Tuning a minibinder against the bacterial protein GWO87_00790

The target is the bacterial UPF0102 protein GWO87_00790, or possibly one domain of it: MLNKNQRFGNWGERIVRKYLVRNGYKILETNYKNYFGEIDIIAKLKSKIIFIEVKTRSNRRFGLPEESVNFIKQKKLIKASEKYILVNRLNNEYQIDVITVEKEEGADSAKLKHFKNAVKYF

The starting design is an 84-residue minibinder: EEENLSDEEKEARARALAEKILSNPELMKKFNLDPEDFDDEEGGPGPLASYRDEDGNPVVILKVFKSKEDAKEFLKEYLERKAQ

Modelled complex:
Amino acid sequence: MLNKNQRFGNWGERIVRKYLVRNGYKILETNYKNYFGEIDIIAKLKSKIIFIEVKTRSNRRFGLPEESVNFIKQKKLIKASEKYILVNRLNNEYQIDVITVEKEEGADSAKLKHFKNAVKYF
Amino acid sequence: EEENLSDEEKEARARALAEKILSNPELMKKFNLDPEDFDDEEGGPGPLASYRDEDGNPVVILKVFKSKEDAKEFLKEYLERKAQ
């Protein structure tokens, strides 16, 4: 049985996947893990591989999400994405995006924001 | 001759129509409603607005339904407006 936070997180990832498909992305992997870390969604837009970190938040009062992915998480995302590229012998261009899904308490709507290339490689 | 239905009769008709739409995937698709958004007690996303913020980032606004009853109320209003 998923608790309330897990159900909200699953809801947010479902929303992001629907948004991506609607916008022409092909989903390659969800909840991908390797030695270096986890990647929420791996997608492809045309010939470019997009590594996506999904951030969901239910209320600004509970668990203040950082405006960006923190440094440690960014390093893990970079390493995990590079490992994926290497293991699969891909020569595609690639980038790391962040997509946030925010629902204000009591609101009848939620807001999705897509920050393209939000985590830069060295 | 039914031009002056009571408010209760109008509401009952709208609710019955909304239930038919929510139980019929083809009708839901016609109204851009995703059946998966209505299987959760906490609701799901509804019709969207799409724009870019001041930095050019894509933004999508999702209608969230807390329950099937909220979705039925939304459909009732939508269908009443579309009938005009």

The site has two parts. A helical stretch of the target presents Arg7, Trp11, Arg14, Ile15, Lys18, Tyr19 and Arg22, while strands and loops supply Lys103 and the run from Gly106 to Lys116.

All structures and outcomes here are computed predictions, and none comes from an assay. Each variant makes one substitution in the reference, the best design so far, and is compared with it. We begin with the starting design, which the modelling cannot place on the target with confidence.

The first variant changes Pro45 to His and is predicted to be advantageous. The binder now has a defined position, with His45, in its first strand, resting against the target's Ile15 and Lys18. Histidine offers a flat ring and restores the backbone NH that proline lacks, and either could help this strand settle. His45 is carried forward.

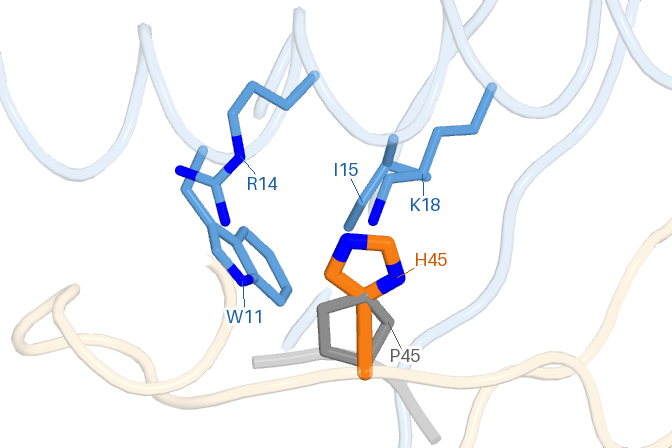
Pro45 to His near the target's Trp11, Arg14, Ile15 and Lys18, with the old side chain gray, the new one orange and target residues blue. Only one of the repeated predictions is pictured each time, with dashes for its possible hydrogen bonds; the text follows the consensus of the predictions, so the two can differ.

Leu33 to Pro, in a binder loop, scores above the reference. Neither residue keeps up any contact with the target, so the interface offers no explanation, though proline may stiffen the loop in a useful shape. Pro33 joins the reference.

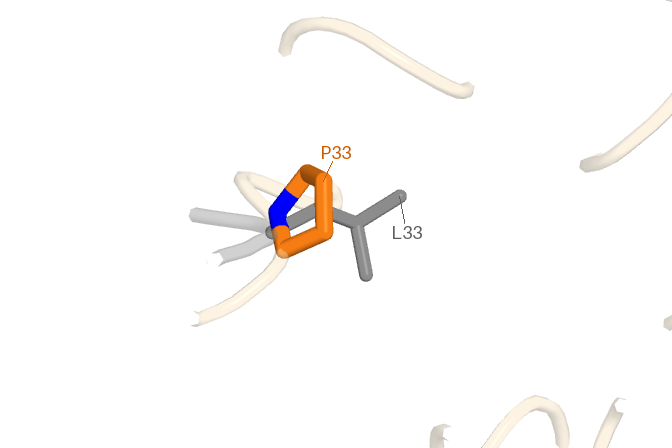
Leu33 to Pro, with the old binder laid onto the new pose and no target residue close enough to draw.

Changing Glu41 to Pro is predicted to be tolerated, scoring about level with the reference. The glutamate in this loop has no lasting contact with the target, and the proline only grazes the target's Arg14. The reference keeps Glu41.

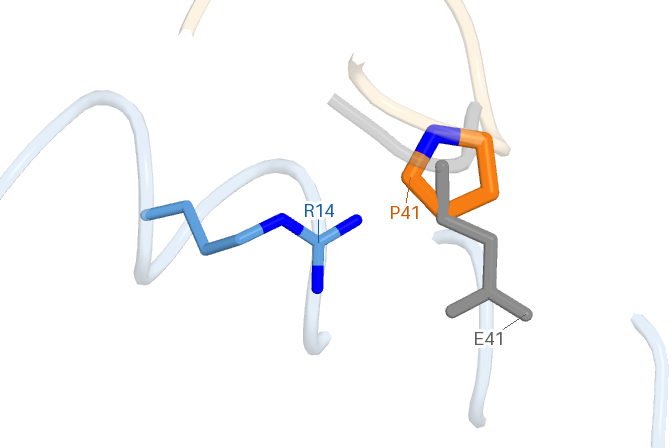
Glu41 to Pro beside the target's Arg14.

Leu62 to Gln, in the binder's second strand, is predicted to be severely damaging. Leucine lies against the target's Ile15 and Ala110 and forms a backbone hydrogen bond with Ala110. With glutamine, the binder can no longer be placed reliably. A polar amide is probably a poor match for this greasy patch.

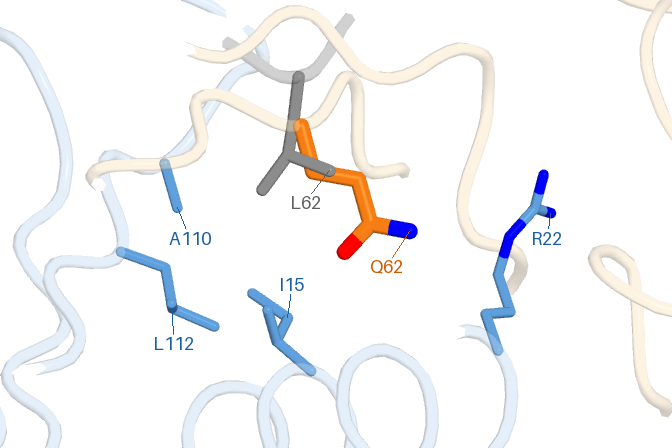
Leu62 to Gln among the target's Ile15, Arg22, Ala110 and Leu112.

Leu62 to Lys scores below the reference. Lysine preserves the backbone bond and the contact with Ile15 but stops packing against Ala110, while the binder's Lys63 moves against the target's Asp108. Its long hydrocarbon stem may partly stand in for leucine, which would explain a smaller penalty than glutamine's. Leu62 stays.

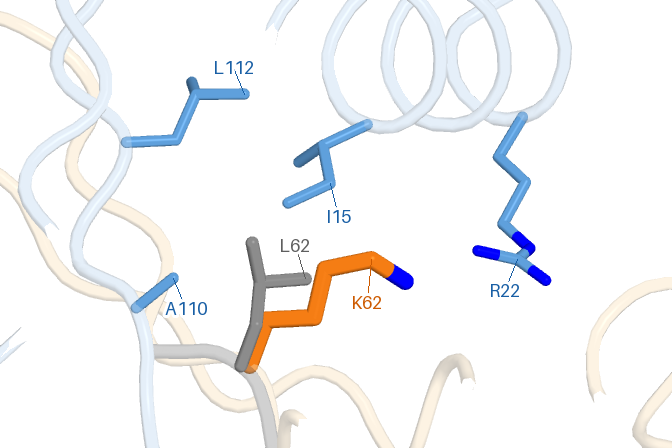
Leu62 to Lys among the target's Ile15, Arg22, Ala110 and Leu112.

With Glu36 to Tyr, the design scores far below the reference and is left without a dependable pose. This loop residue had been hydrogen bonding to the target's Lys18 through its backbone, which tyrosine could in principle do too. The contacts therefore do not explain the drop, although a bulky ring might disturb the loop.

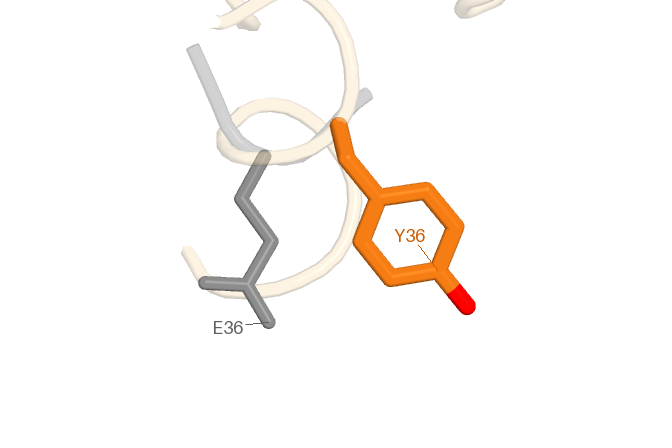
Glu36 to Tyr, with no target residue near enough to be shown.

Gly46 to Leu, in the first strand, is predicted to be advantageous. Position 46 has no persistent target contact in either form, but the binder's Glu36 gains a salt bridge to the target's Lys18. The benefit may be indirect, since leucine limits backbone freedom and generally suits a strand better than glycine. Leu46 is kept.

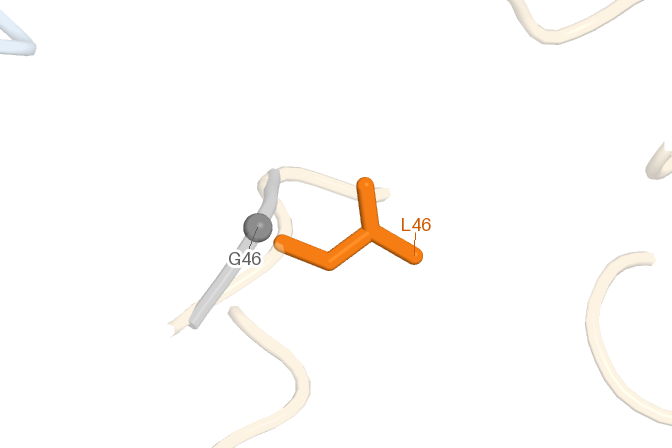
Gly46 to Leu, with no target residue within drawing range.

Replacing Pro58 with Tyr is predicted to be very damaging. In the second strand, the proline pairs its backbone with the target's His114 and nestles against His114 and Lys116. The tyrosine variant has no trustworthy placement, which suggests that the compact, rigid ring helps hold this end of the strand in register.

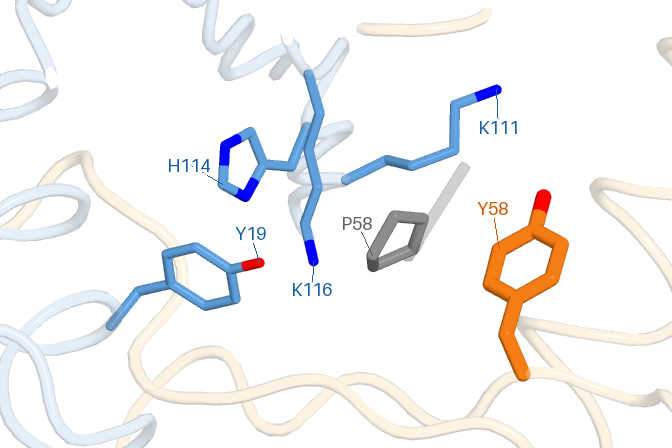
Pro58 to Tyr, with the variant laid onto the earlier design's pose, near the target's Tyr19, Lys111, His114 and Lys116.

Next door, Asn57 to Val scores about the same as the reference. Both side chains lean on the target's Phe115. Elsewhere, the target's Glu104 gains a salt bridge with binder Arg15 but also comes close to the like-charged binder Glu11. Binder Glu36 and Asp53 lose their bridges to target Lys18 and Lys113. The reshuffle brings no net gain, and Asn57 remains.

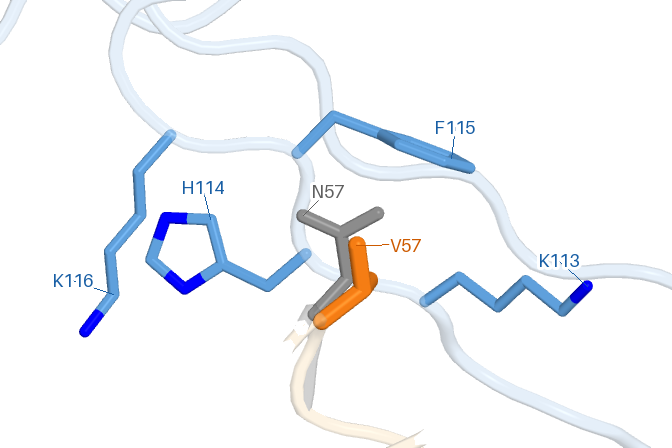
Asn57 to Val alongside the target's Lys113, His114, Phe115 and Lys116.

Asn57 to Gln is predicted to be neutral. The longer amide still touches the target's Phe115, and now also reaches Lys116 and hydrogen bonds to its backbone. That bond may be worth little more than the bonds to water it replaces. The reference is unchanged.

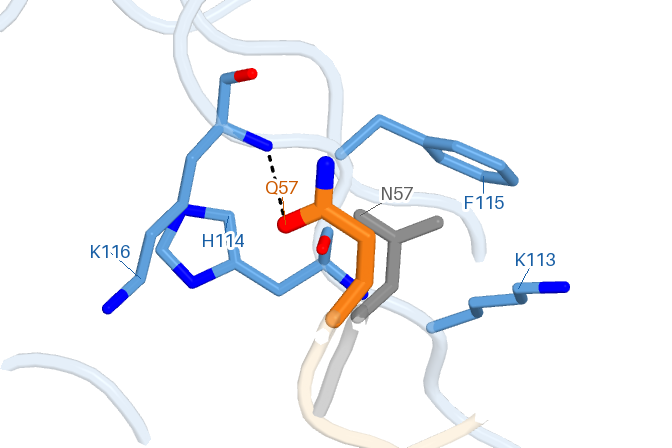
Asn57 to Gln alongside the target's Lys113, His114, Phe115 and Lys116.

For Val60 to Met, the prediction is a tolerated change. Either residue, from the second strand, packs against the target's Tyr19 and Leu112 and makes a backbone hydrogen bond with Leu112. The patch appears to accept nonpolar side chains of different lengths, and Val60 is retained.

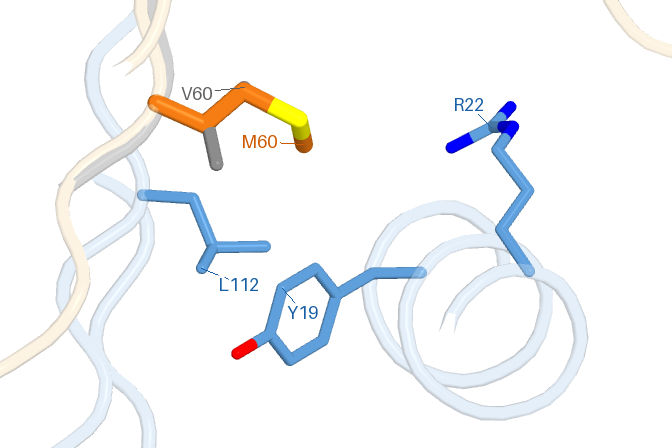
Val60 to Met facing the target's Tyr19, Arg22 and Leu112.

Lys63 to Trp, further along that strand, scores below the reference. Tryptophan presses against the target's Asp108, which lysine only brushed, but gives up a positive charge beside an acid. Binder Glu11, Glu42 and Asn57 gain contacts with target Lys111, Arg14 and Lys113, respectively. However, binder Glu36 and Asp37 lose their salt bridges to target Lys18, and binder Asp40 leaves Arg14. The lost charge pairing may outweigh the added packing, and Lys63 stays.

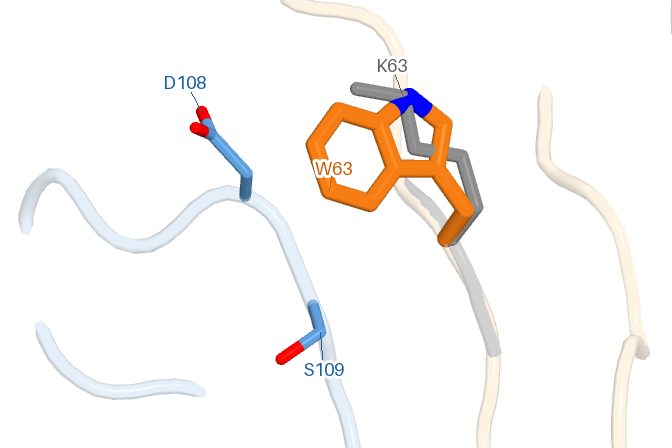
Lys63 to Trp next to the target's Asp108 and Ser109.

Leu62 to Tyr comes out level with the reference. The ring covers the target's Ile15, Ala110 and Leu112, and the backbone bond survives. Binder Asn57 gains contact with target Lys113, while binder Glu36, Asp37 and Asp40 again lose their hold on Lys18 and Arg14. Together with glutamine and lysine, this suggests that position 62 needs a largely nonpolar side chain, with some latitude in size. Leucine remains.

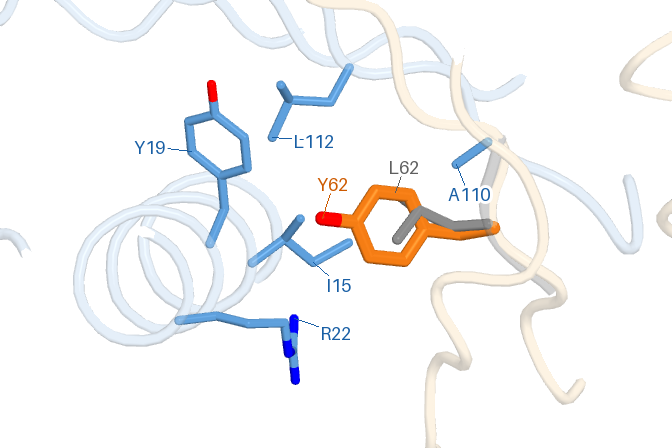
Leu62 to Tyr among the target's Ile15, Tyr19, Arg22, Ala110 and Leu112.

Reversing a charge with Glu36 to Arg is predicted to be tolerated. The salt bridge to the target's Lys18 gives way to a hydrogen bond from the binder's backbone, and binder His45 gains a hydrogen bond to target Arg22. Negative charge thus seems dispensable here, so tyrosine's trouble more likely lay in its shape. Glu36 is kept.

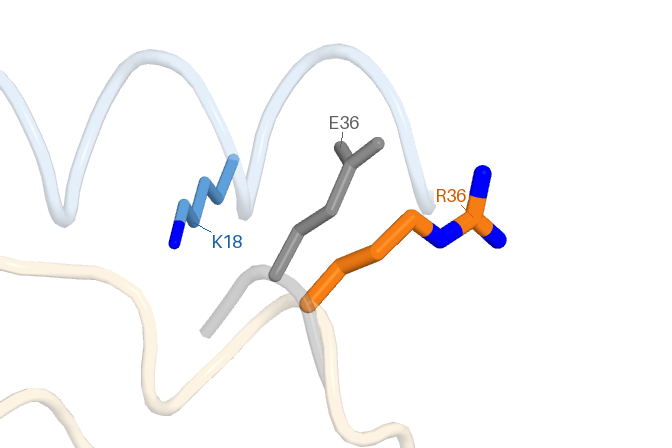
Glu36 to Arg beside the target's Lys18.

Pro47 to Tyr, in the first strand, is predicted to be damaging. Proline rests on the target's Arg22, whereas tyrosine spreads across Ile15, Lys18, Tyr19 and Arg22 and hydrogen bonds to the backbone of Ile15 and Tyr19. Meanwhile, binder Glu42 loses its packing and salt bridge with target Arg7. Fitting the larger ring may pull the neighboring loop out of place, and Pro47 is retained.

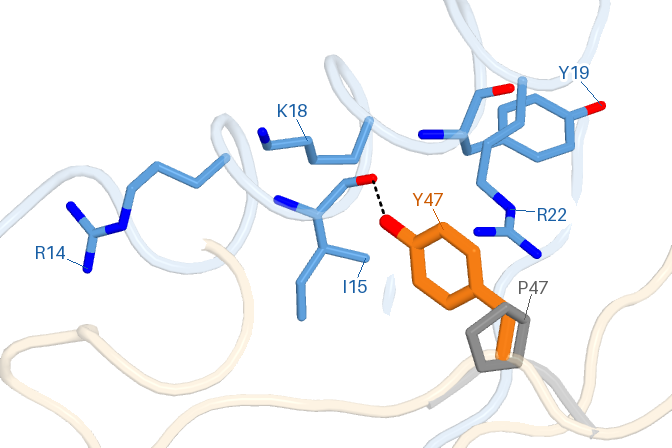
Pro47 to Tyr against the target's Arg14, Ile15, Lys18, Tyr19 and Arg22.

Asn57 to His scores on a par with the reference and is not adopted. Histidine keeps the contact with the target's Phe115 and adds Lys113. With valine, glutamine and histidine all matching asparagine, this position seems undemanding.

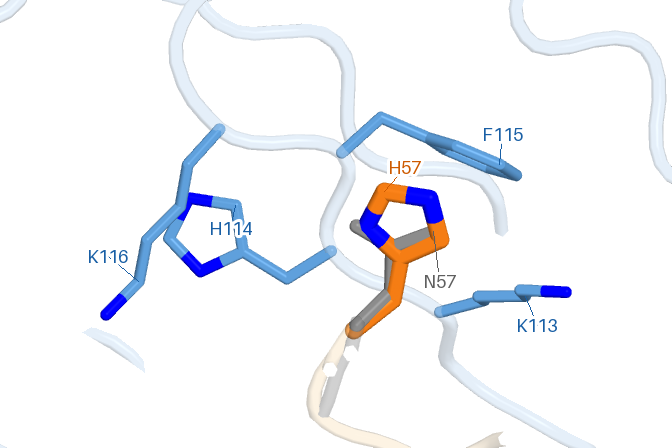
Asn57 to His alongside the target's Lys113, His114, Phe115 and Lys116.

Val59 to Phe, in the second strand, is predicted to make little difference. Valine sits against the target's Lys111 and Lys113, and phenylalanine shifts to Lys113 and Phe115. Binder Glu11 packs against Lys111, and binder Asn57 bonds to the backbone of target Lys116. In exchange, binder Asp53 loses Lys113, and binder Arg15 leaves target Ser109 and nears the like-charged Lys111. These changes appear to cancel, so Val59 stays.

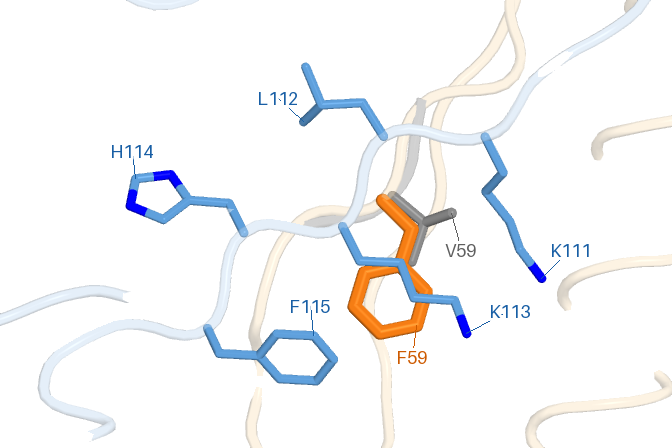
Val59 to Phe over the target's Lys111, Leu112, Lys113, His114 and Phe115.

Glu11 to Met, in the binder's first helix, scores below the reference. Methionine still touches the target's Lys111 but cannot form glutamate's salt bridge with it. Charge pairing probably matters more than packing at this spot, and Glu11 is preserved.

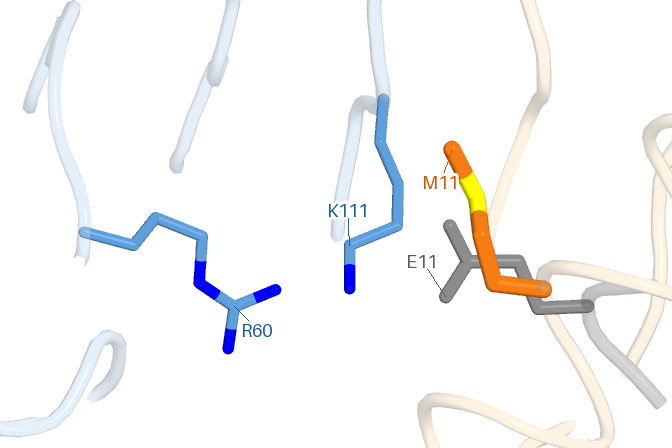
Glu11 to Met near the target's Arg60 and Lys111.

Glu41 to Pro, tried again on a reference that now carries Leu46, is predicted to be advantageous. Where glutamate had no settled contact, proline now lies against the target's Arg14. Binder His45 gains a hydrogen bond to target Arg22 and binder Leu62 packs against target Ile15, though binder Glu36 loses its salt bridge to Lys18. Leu46 is the only sequence difference from the earlier attempt, so it may position the loop where a rigid proline becomes useful. Pro41 is carried forward.

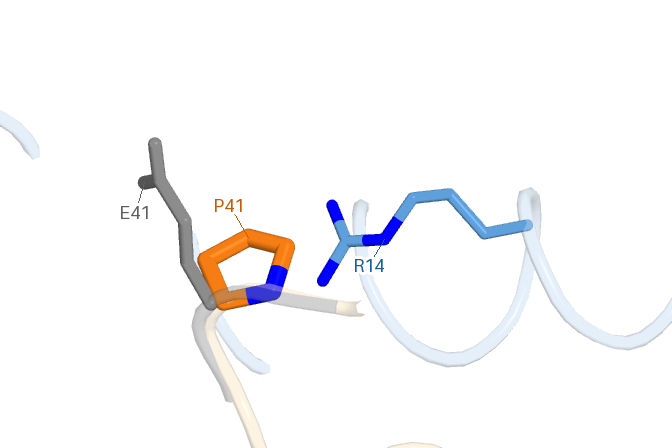
Glu41 to Pro in the Leu46 background, beside the target's Arg14.

The best design overall therefore combines Pro33, Pro41, His45 and Leu46. It scores far above the starting design, and its predicted interface is confident.

Its sequence is: EEENLSDEEKEARARALAEKILSNPELMKKFNPDPEDFDDPEGGHLPLASYRDEDGNPVVILKVFKSKEDAKEFLKEYLERKAQ

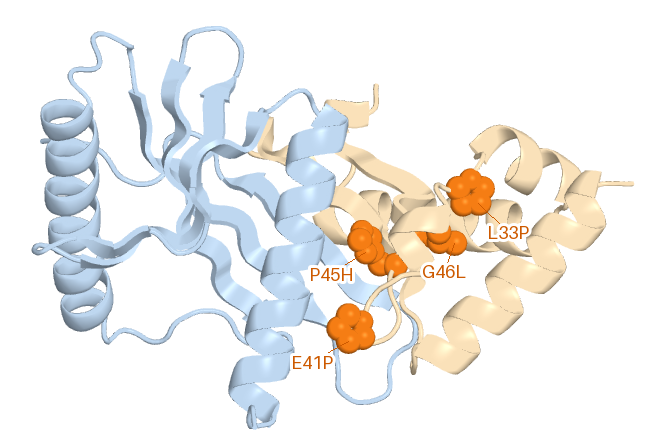
The whole final complex, with the target pale blue, the binder pale orange and side chains that differ from the start as orange spheres.

What the predictions favor against this target is, first, a binder strand that pairs with the target's own. Binder Pro58, Val60, Leu62 and Val64 make backbone hydrogen bonds to target His114, Leu112, Ala110 and Asp108, respectively. Position 58 prefers compact proline to tyrosine. Positions 60 and 62 suit largely nonpolar side chains facing the target's Tyr19, Leu112 and Ile15, while Val64, never varied, meets its Trp11. Positions 57 and 59 are more forgiving.

Around that strand, the models favor complementary charges. Binder Glu11 pairs with target Lys111, Asp53 with Lys113, and Lys63 with Asp108. An acidic binder loop faces the basic target helix, with Asp37 bridging to Lys18 and Arg22, Asp40 to Arg14, and Glu42 to Arg7, though these acids were not tested individually. Binder His45 and Pro47 rest on the same helix, and Pro33, Pro41 and Leu46 probably help by steadying the binder's backbone.

The predictions argue against glutamine or lysine at binder position 62, against trading the charge at 11 or 63 for a hydrophobic side chain, and against tyrosine at 36, 47 or 58, even where the larger ring touches more of the target.